A minibinder and its variants on a Fido domain-containing protein

The surface we are covering belongs to a Fido domain-containing protein from Campylobacterales. It is built mostly from helices, with a hydrophobic middle of methionine, leucine and alanine. A row of acidic side chains runs along one side, and loops carrying arginine, histidine and lysine border it elsewhere.

Here is the target sequence: MRYLSLQEVQIMHDDMLDEIGGLKGANPKQIALLDSALTQIQNDDYYPNFIDKLTHLMFACVKFHPSLECNKRTALLIGDAFIMLNHKATPKDFYQRLEDVIVSVASDELSKDELAQILSAMLKGI

And here is the starting binder, 71 residues long: YDEEIERYARIIENAKSDDEIRDALHEAHKVLREILEDDSDDARRRAWAYLRRLFRAAFRALRRRAAARRQ

Folding the sequences together gives this model.
């Protein structure tokens, strides 16, 4: 299992802000919460399979910054990167199908378990 | 690999539809998976750098297309 580093995620988020526009800057609380999630998914006792790890990572990214539009997009990017690092084929429609799903997660209209079910269905056979 | 990834990035940057972006990203992901068949740190760094380039291209295209739709 290959994992993203905090630095890799921060670089990807900053790249997005550079292109779309937005305030750069370290938010220590956001950094600490994201770092915790990146560490937690490495524990196979709590996150035994790929979908458990992917779901928690993307869910945590969305929930830690619900007021920031860019964090929803960052969750999709880090999900794609995590799939790629683990030698899996990201579905062509990954972003198209998950855009509204991520918004629903951010608004508490979709649960973590429901996100896991959607991701599992999209990546079936991986 | 550099020339192939840059070609996909240009396709994405100049895309006229969201489908063109998705198609080019999908094809570029095949190249990244081929690179990652080598389980080395160097292969990871190269694939990561290429992914960043592709994402920057996608962001530029989405921003440009959003501006054009408002005209």
């Amino acid at each position: 299992m290959r994992y993203l580093s905090l630095q890799e995620v921060q670089i990807m988020h900053d790249d997005m802000l550079d292109e779309i526009g937005g305030l750069k800057g370290a938010n220590p609380k956001q950094i600490a919460l994201l770092d915790s999630a990146l560490t937690q998914i490495q524990n196979d006792d709590y996150y035994p399979n790929f979908i458990d790890k992917l779901t928690h990572l993307m869910f945590a990214c969305v929930k830690f910054h619900p007021s920031l539009e860019c964090n929803k997009r960052t969750a999709l990017l880090i999900g794609d990167a995590f799939i790629m690092l683990n030698h899996k084929a990201t579905p062509k429609d990954f972003y198209q199908r998950l855009e509204d799903v991520i918004v629903s997660v951010a608004s508490d209209e979709l649960s973590k378990d429901e996100l896991a079910q959607i991701l599992s269905a999209m990546l079936k056979g991986i | 690999y550099d020339e192939e990834i840059e070609r996909y990035a240009r396709i994405i940057e100049n895309a006229k539809s969201d489908d063109e972006i998705r198609d080019a990203l999908h094809e570029a992901h095949k190249v990244l998976r081929e690179i990652l068949e080598d389980d080395s740190d160097d292969a990871r760094r190269r694939a990561w750098a290429y992914l960043r380039r592709l994402f920057r291209a996608a962001f530029r295209a989405l921003r440009r297309r959003a501006a054009a739709r408002r005209q």

All the structures and outcomes that follow are computed predictions, with no affinity measurements behind them.

The binder uses its second and third helices. Helix 2 lies against the target from Asp80 to Gln96, while helix 3 crosses the hydrophobic middle and follows the target's acidic Glu8, Asp15 and Glu19. Each step makes one edit to the best binder so far, which we will call the baseline.

We begin with Arg63 to His, in helix 3, and the edit is predicted to be neutral. The arginine donates a hydrogen bond to the backbone of target Glu19, whereas the histidine rests against target Ile20. One modest contact seems to substitute for another, and the baseline keeps its arginine.

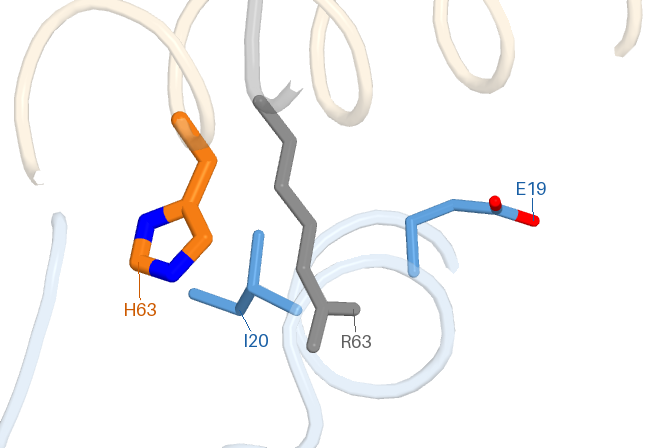
Arg63 to His near target Glu19 and Ile20, with the old side chain in gray, the new one in orange and target residues in blue. In every panel, a dashed line is a polar contact in that particular model; a bond that most other predictions lack is treated as absent in the text.

Next comes Asp39 to Ser, in the loop between helices 2 and 3, which scores level with the baseline. The aspartate forms a salt bridge with target Arg2, and the serine only grazes that residue. Exposed salt bridges compete with water and often contribute little, which may be the case here. Asp39 stays.

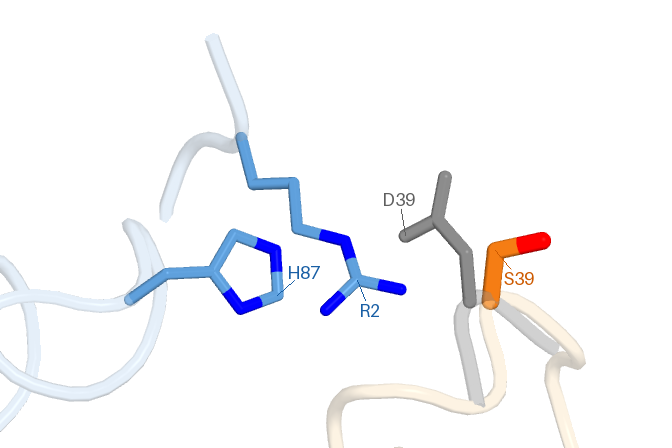
Asp39 to Ser, with target Arg2 and His87.

In helix 2, Arg33 to Leu is expected to leave binding about the same. The arginine lies against target Ala89, and the leucine extends that contact to target Met84, His87 and Lys88. Elsewhere, binder Trp48 loses touch with target Ala81. Touching more residues evidently need not make a better design, and the edit is set aside.

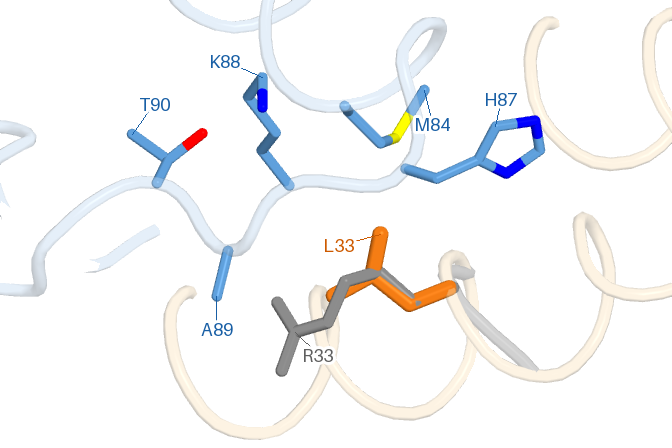
Arg33 to Leu, with target Met84 and the loop from His87 to Thr90.

One turn along, we have Leu36 to Asp, and the modelled interface deteriorates severely. The leucine sits against target Met84, and a backbone hydrogen bond links it to target His87. With aspartate, the binder can no longer be placed reliably, so we have no new contacts to inspect. A likely cause is the cost of pressing a charge against a nonpolar surface. We keep Leu36.

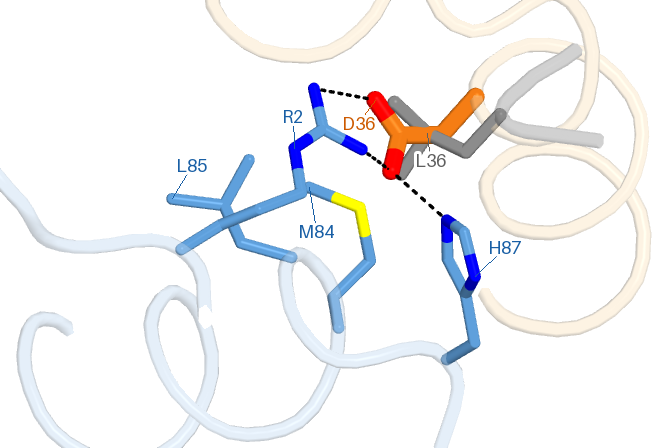
Leu36 to Asp, with target Arg2, Met84, Leu85 and His87.

Back in the loop, Asp39 to Glu is predicted to be neutral. Glutamate preserves the charge on a longer side chain, yet the salt bridge disappears, leaving only glancing contact with target Arg2 and His87. Two replacements have now given up that bridge at no clear cost, which suggests it is dispensable. The baseline is unchanged.

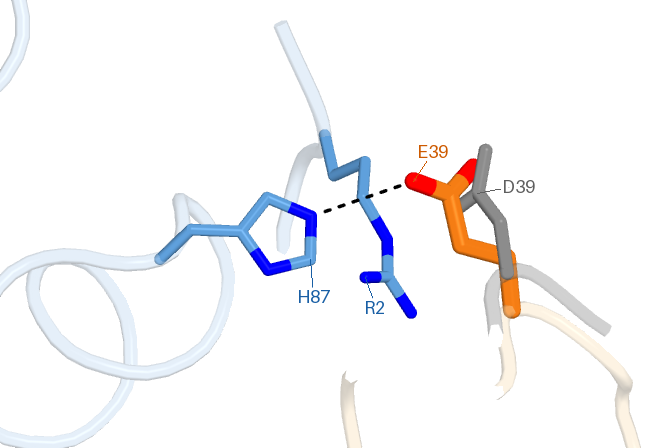
Asp39 to Glu, beside target Arg2 and His87.

The next step, Leu32 to Tyr in helix 2, scores below the baseline. Both side chains contact target Met84, but their neighbors rearrange. Binder His26 and His29 gain hydrogen bonds to target Thr90, and His26 also meets target Pro91. Meanwhile, binder His29 loses its packing against target Asp80, and binder Arg33 leaves target Ala89. The bulkier ring may make the helix sit less well, and Leu32 is retained.

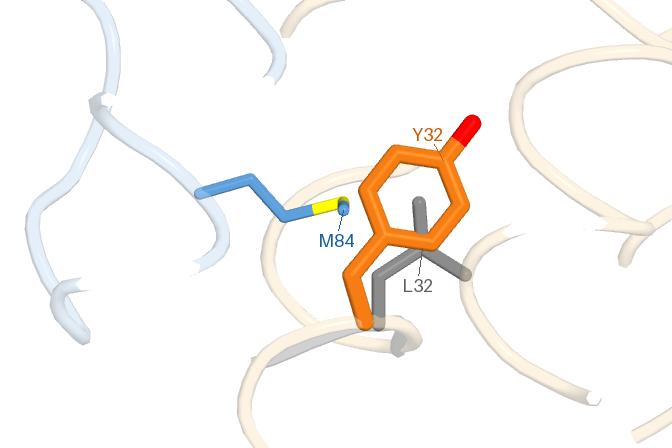
Leu32 to Tyr, with target Met84.

Arg63 to Ile is equivalent to the baseline by the score. The hydrogen bond to the target backbone gives way to packing against target Glu19 and Ile20. Binder Leu51 also picks up target Met12, and binder Phe59 picks up target Arg73. With three quite different side chains faring alike, position 63 looks permissive, and we leave it as arginine.

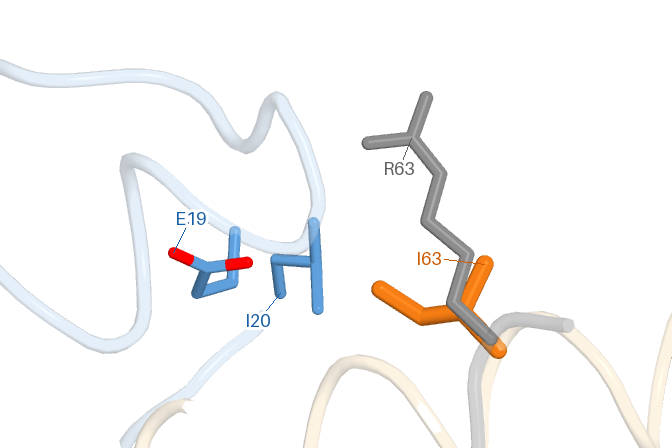
Arg63 to Ile, beside target Glu19 and Ile20.

Now take Trp48 to Leu, in helix 3, a variant expected to be a stronger binder. The tryptophan contacts target Leu4, Glu8, Met12 and Ala81. Leucine keeps the first three and exchanges Ala81 for target Leu85. Further along, binder Leu51 gains target Asp80, and binder Phe59 gains target Arg73. Perhaps a smaller hydrophobic side chain lets the helix settle more comfortably. This becomes the baseline.

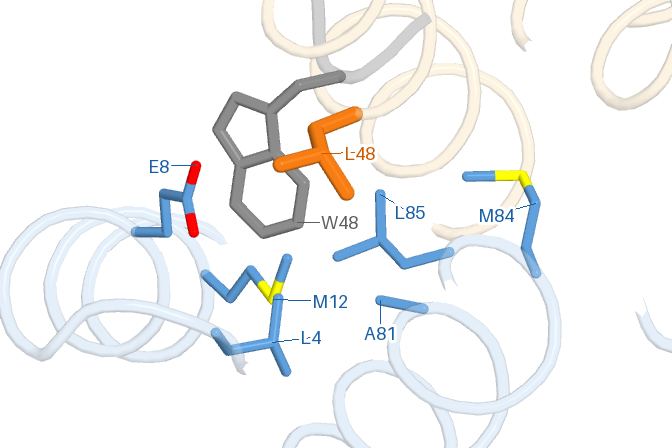
Trp48 to Leu, among target Leu4, Glu8, Met12, Ala81, Met84 and Leu85.

Two turns further along helix 3 comes Phe55 to Val, and the modelled interface improves. In the current baseline, the ring lies against target Leu76, Leu77 and Asp80. Valine keeps Leu77 and meets target Tyr95, while binder Leu48 draws away from target Leu4 and Met12. The gain presumably reflects fit more than the amount of contact. Val55 is carried forward with Leu48.

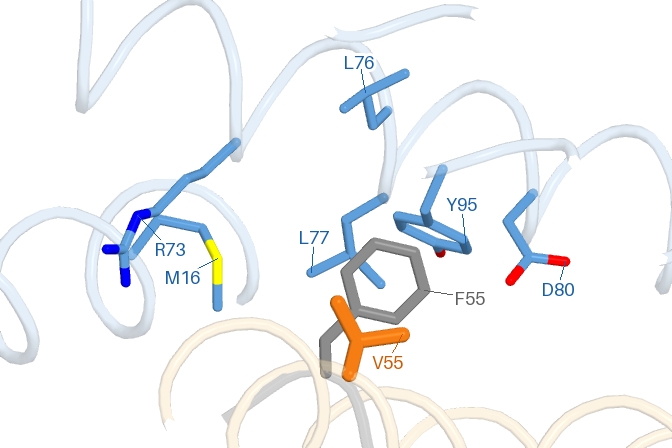
Phe55 to Val, among target Met16, Arg73, Leu76, Leu77, Asp80 and Tyr95.

Leu48 to Ile scores about the same as this new baseline. Either isomer contacts target Glu8 and Leu85. With isoleucine, binder Ala47 settles against target Met84, and binder Arg44 comes near the similarly charged target Arg2. The site appears to accept a medium aliphatic side chain wherever it branches. We continue with leucine.

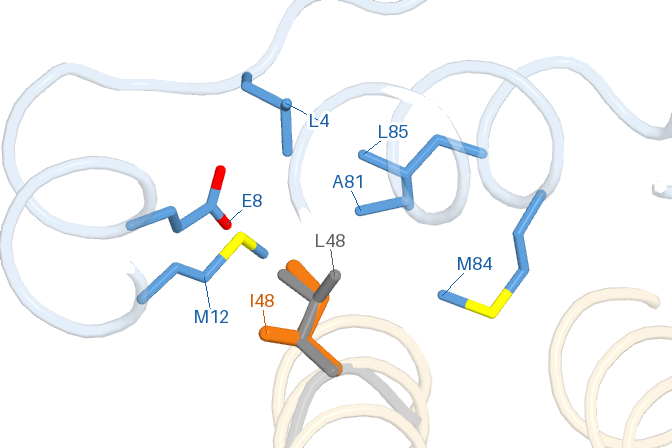
Leu48 to Ile, among target Leu4, Glu8, Met12, Ala81, Met84 and Leu85.

Next door, Ala47 to Leu is predicted to be neutral. Alanine only brushes target Met84, and even leucine does no more than skim target Met84 and Leu85. Nearby contacts shuffle, with target Met84 gaining binder His29 and losing binder Leu51. The extra bulk seems to find no pocket to fill, and Ala47 remains.

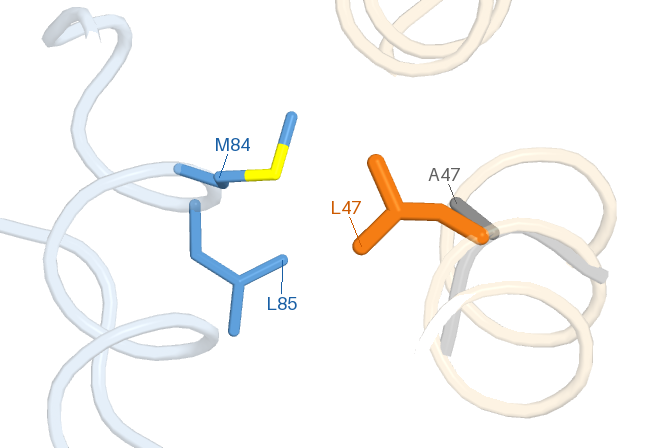
Ala47 to Leu, with target Met84 and Leu85.

With Arg60 to Met, later in helix 3, the modelled interface neither improves nor deteriorates. A salt bridge to target Glu19 becomes a packing contact, and binder Arg56 loses its own bridge to that glutamate. Gains elsewhere, including a hydrogen bond from binder Arg22 to target Gln96, may compensate. The edit is not carried forward.

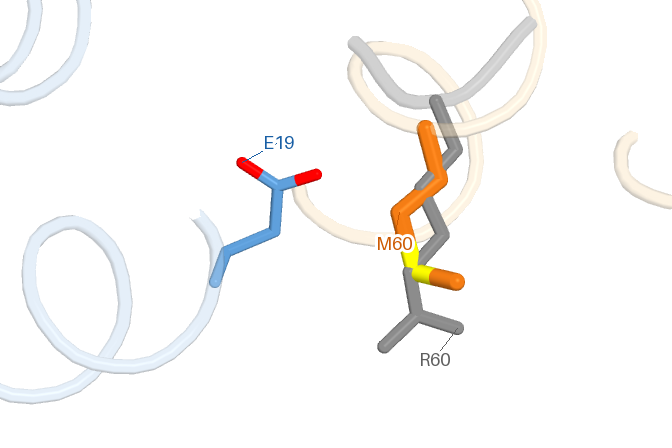
Arg60 to Met, beside target Glu19.

Arg56 to Lys, a turn earlier, scores on a par with the baseline. The arginine forms salt bridges with target Asp18 and Glu19. The lysine pairs with target Asp15 instead and lies along target Met16 and Glu19. This acidic row offers a positive side chain several partners, which probably explains the tolerance. Arg56 stays.

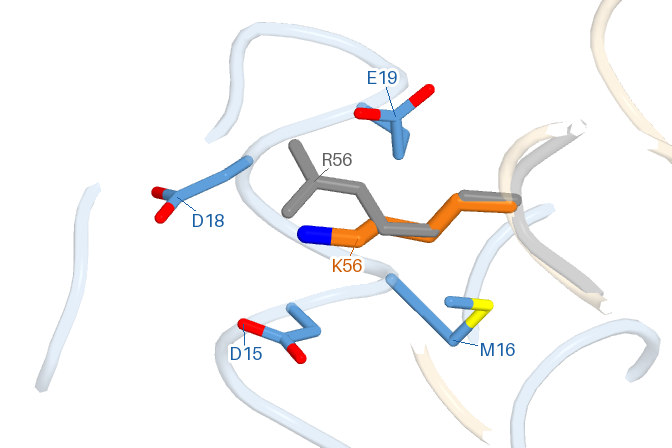
Arg56 to Lys, with target Asp15, Met16, Asp18 and Glu19.

Over in helix 2, Arg22 to Asp reverses a charge and is expected to bind about as well as the baseline. The arginine stretches across target Lys92, Asp93 and Gln96, while the short aspartate touches only Lys92. A negative charge near that lysine might offset the lost packing, although no salt bridge appears. We keep the arginine.

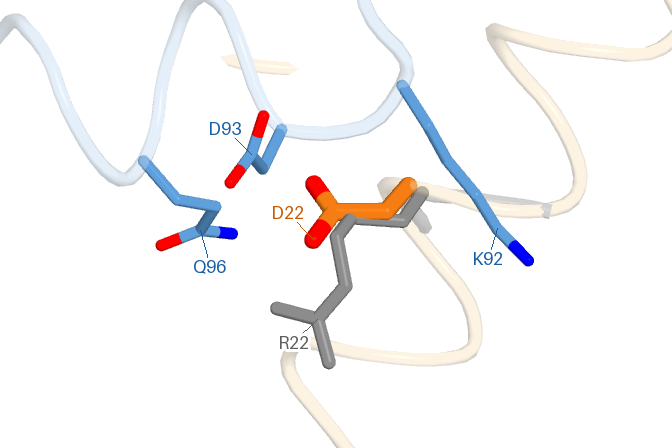
Arg22 to Asp, with target Lys92, Asp93 and Gln96.

Returning to helix 3, Phe59 to Arg is superior by the score. The phenylalanine contacts target Met16, Arg73, Leu76 and Tyr95. Of these, the arginine keeps only Arg73, and it forms a salt bridge with target Glu19, while binder Arg60 loses its bridge there. Among other shifts, binder Arg33 gains target His87. Pairing with the glutamate from this position may outweigh both the lost hydrophobic packing and the nearby positive charge of target Arg73. Arg59 joins the baseline.

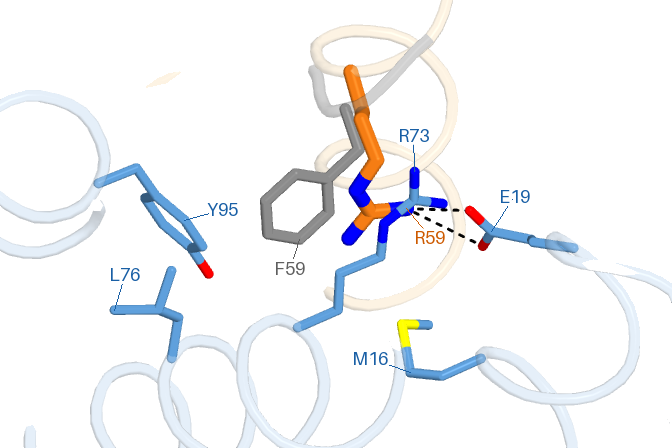
Phe59 to Arg, among target Met16, Glu19, Arg73, Leu76 and Tyr95.

In the same helix, Leu51 to Val is predicted to be deleterious. Leucine reaches into the middle of the site, touching target Leu77, Asp80, Ala81 and Met84. Valine retains Leu77 and Met84 but loses the two between them, and several outlying contacts rearrange. It is probably too short to fill this space, so Leu51 stays.

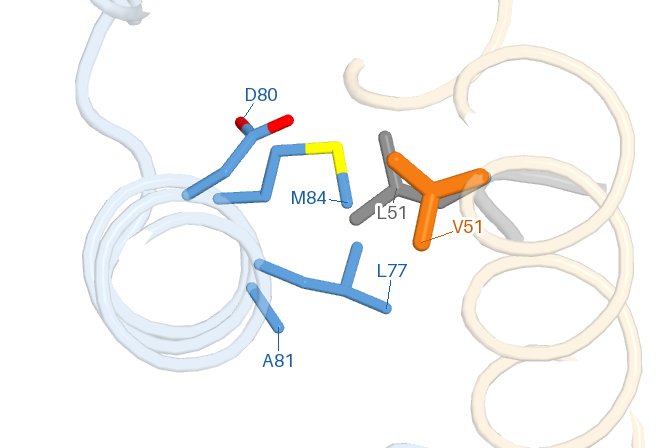
Leu51 to Val, with target Leu77, Asp80, Ala81 and Met84.

Arg22 to Glu, in helix 2, is expected to give a weaker binder. The arginine now contacts target Lys92 and Gln96. Glutamate keeps only Lys92, while binder Leu25 gains target Tyr95. Aspartate also lost Gln96, without penalty though on an earlier baseline, so neither the contacts nor the charge alone explain this result. Arg22 is retained.

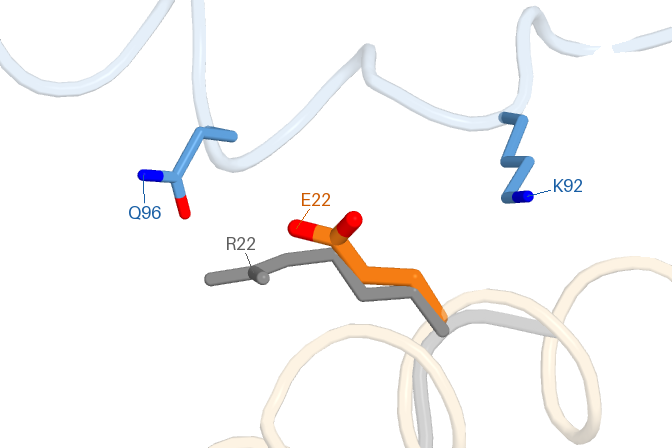
Arg22 to Glu, with target Lys92 and Gln96.

The best design in this series combines Trp48 to Leu, Phe55 to Val and Phe59 to Arg. It scores far above the start, and its interface is predicted with confidence.

Here is its sequence: YDEEIERYARIIENAKSDDEIRDALHEAHKVLREILEDDSDDARRRALAYLRRLVRAARRALRRRAAARRQ

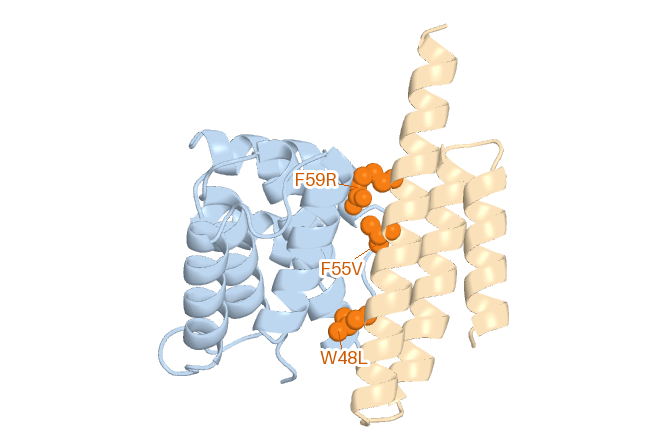
The whole final complex, with the target in pale blue, the binder in pale orange and the edited side chains Leu48, Val55 and Arg59 as orange spheres.

So what does this target want from a binder? In the middle, the predictions favor aliphatic side chains of well-matched size. Binder Leu32 and Leu36 cover target Met84, and binder Leu51 spans the target helix from Leu77 to Met84. Leucine or isoleucine suits binder position 48, beside target Leu85, and valine suits position 55, against target Leu77 and Tyr95.

Along the acidic row, the favored design presents positive charge. Binder Arg44 pairs with target Glu8 and binder Arg52 with target Asp15, though neither position was varied. Arginine or lysine serves at binder position 56, and arginine is preferred to phenylalanine at 59, within reach of target Glu19. Binder positions 33, 39, 47, 60 and 63 tolerate the replacements tried.

As for what to avoid in the binder, the predictions argue against the aromatic rings seen at 32, 48, 55 and 59, against shortening Leu51 to valine, and against glutamate at 22. Above all, they favor keeping Leu36 hydrophobic, since aspartate there is the most damaging edit in the series.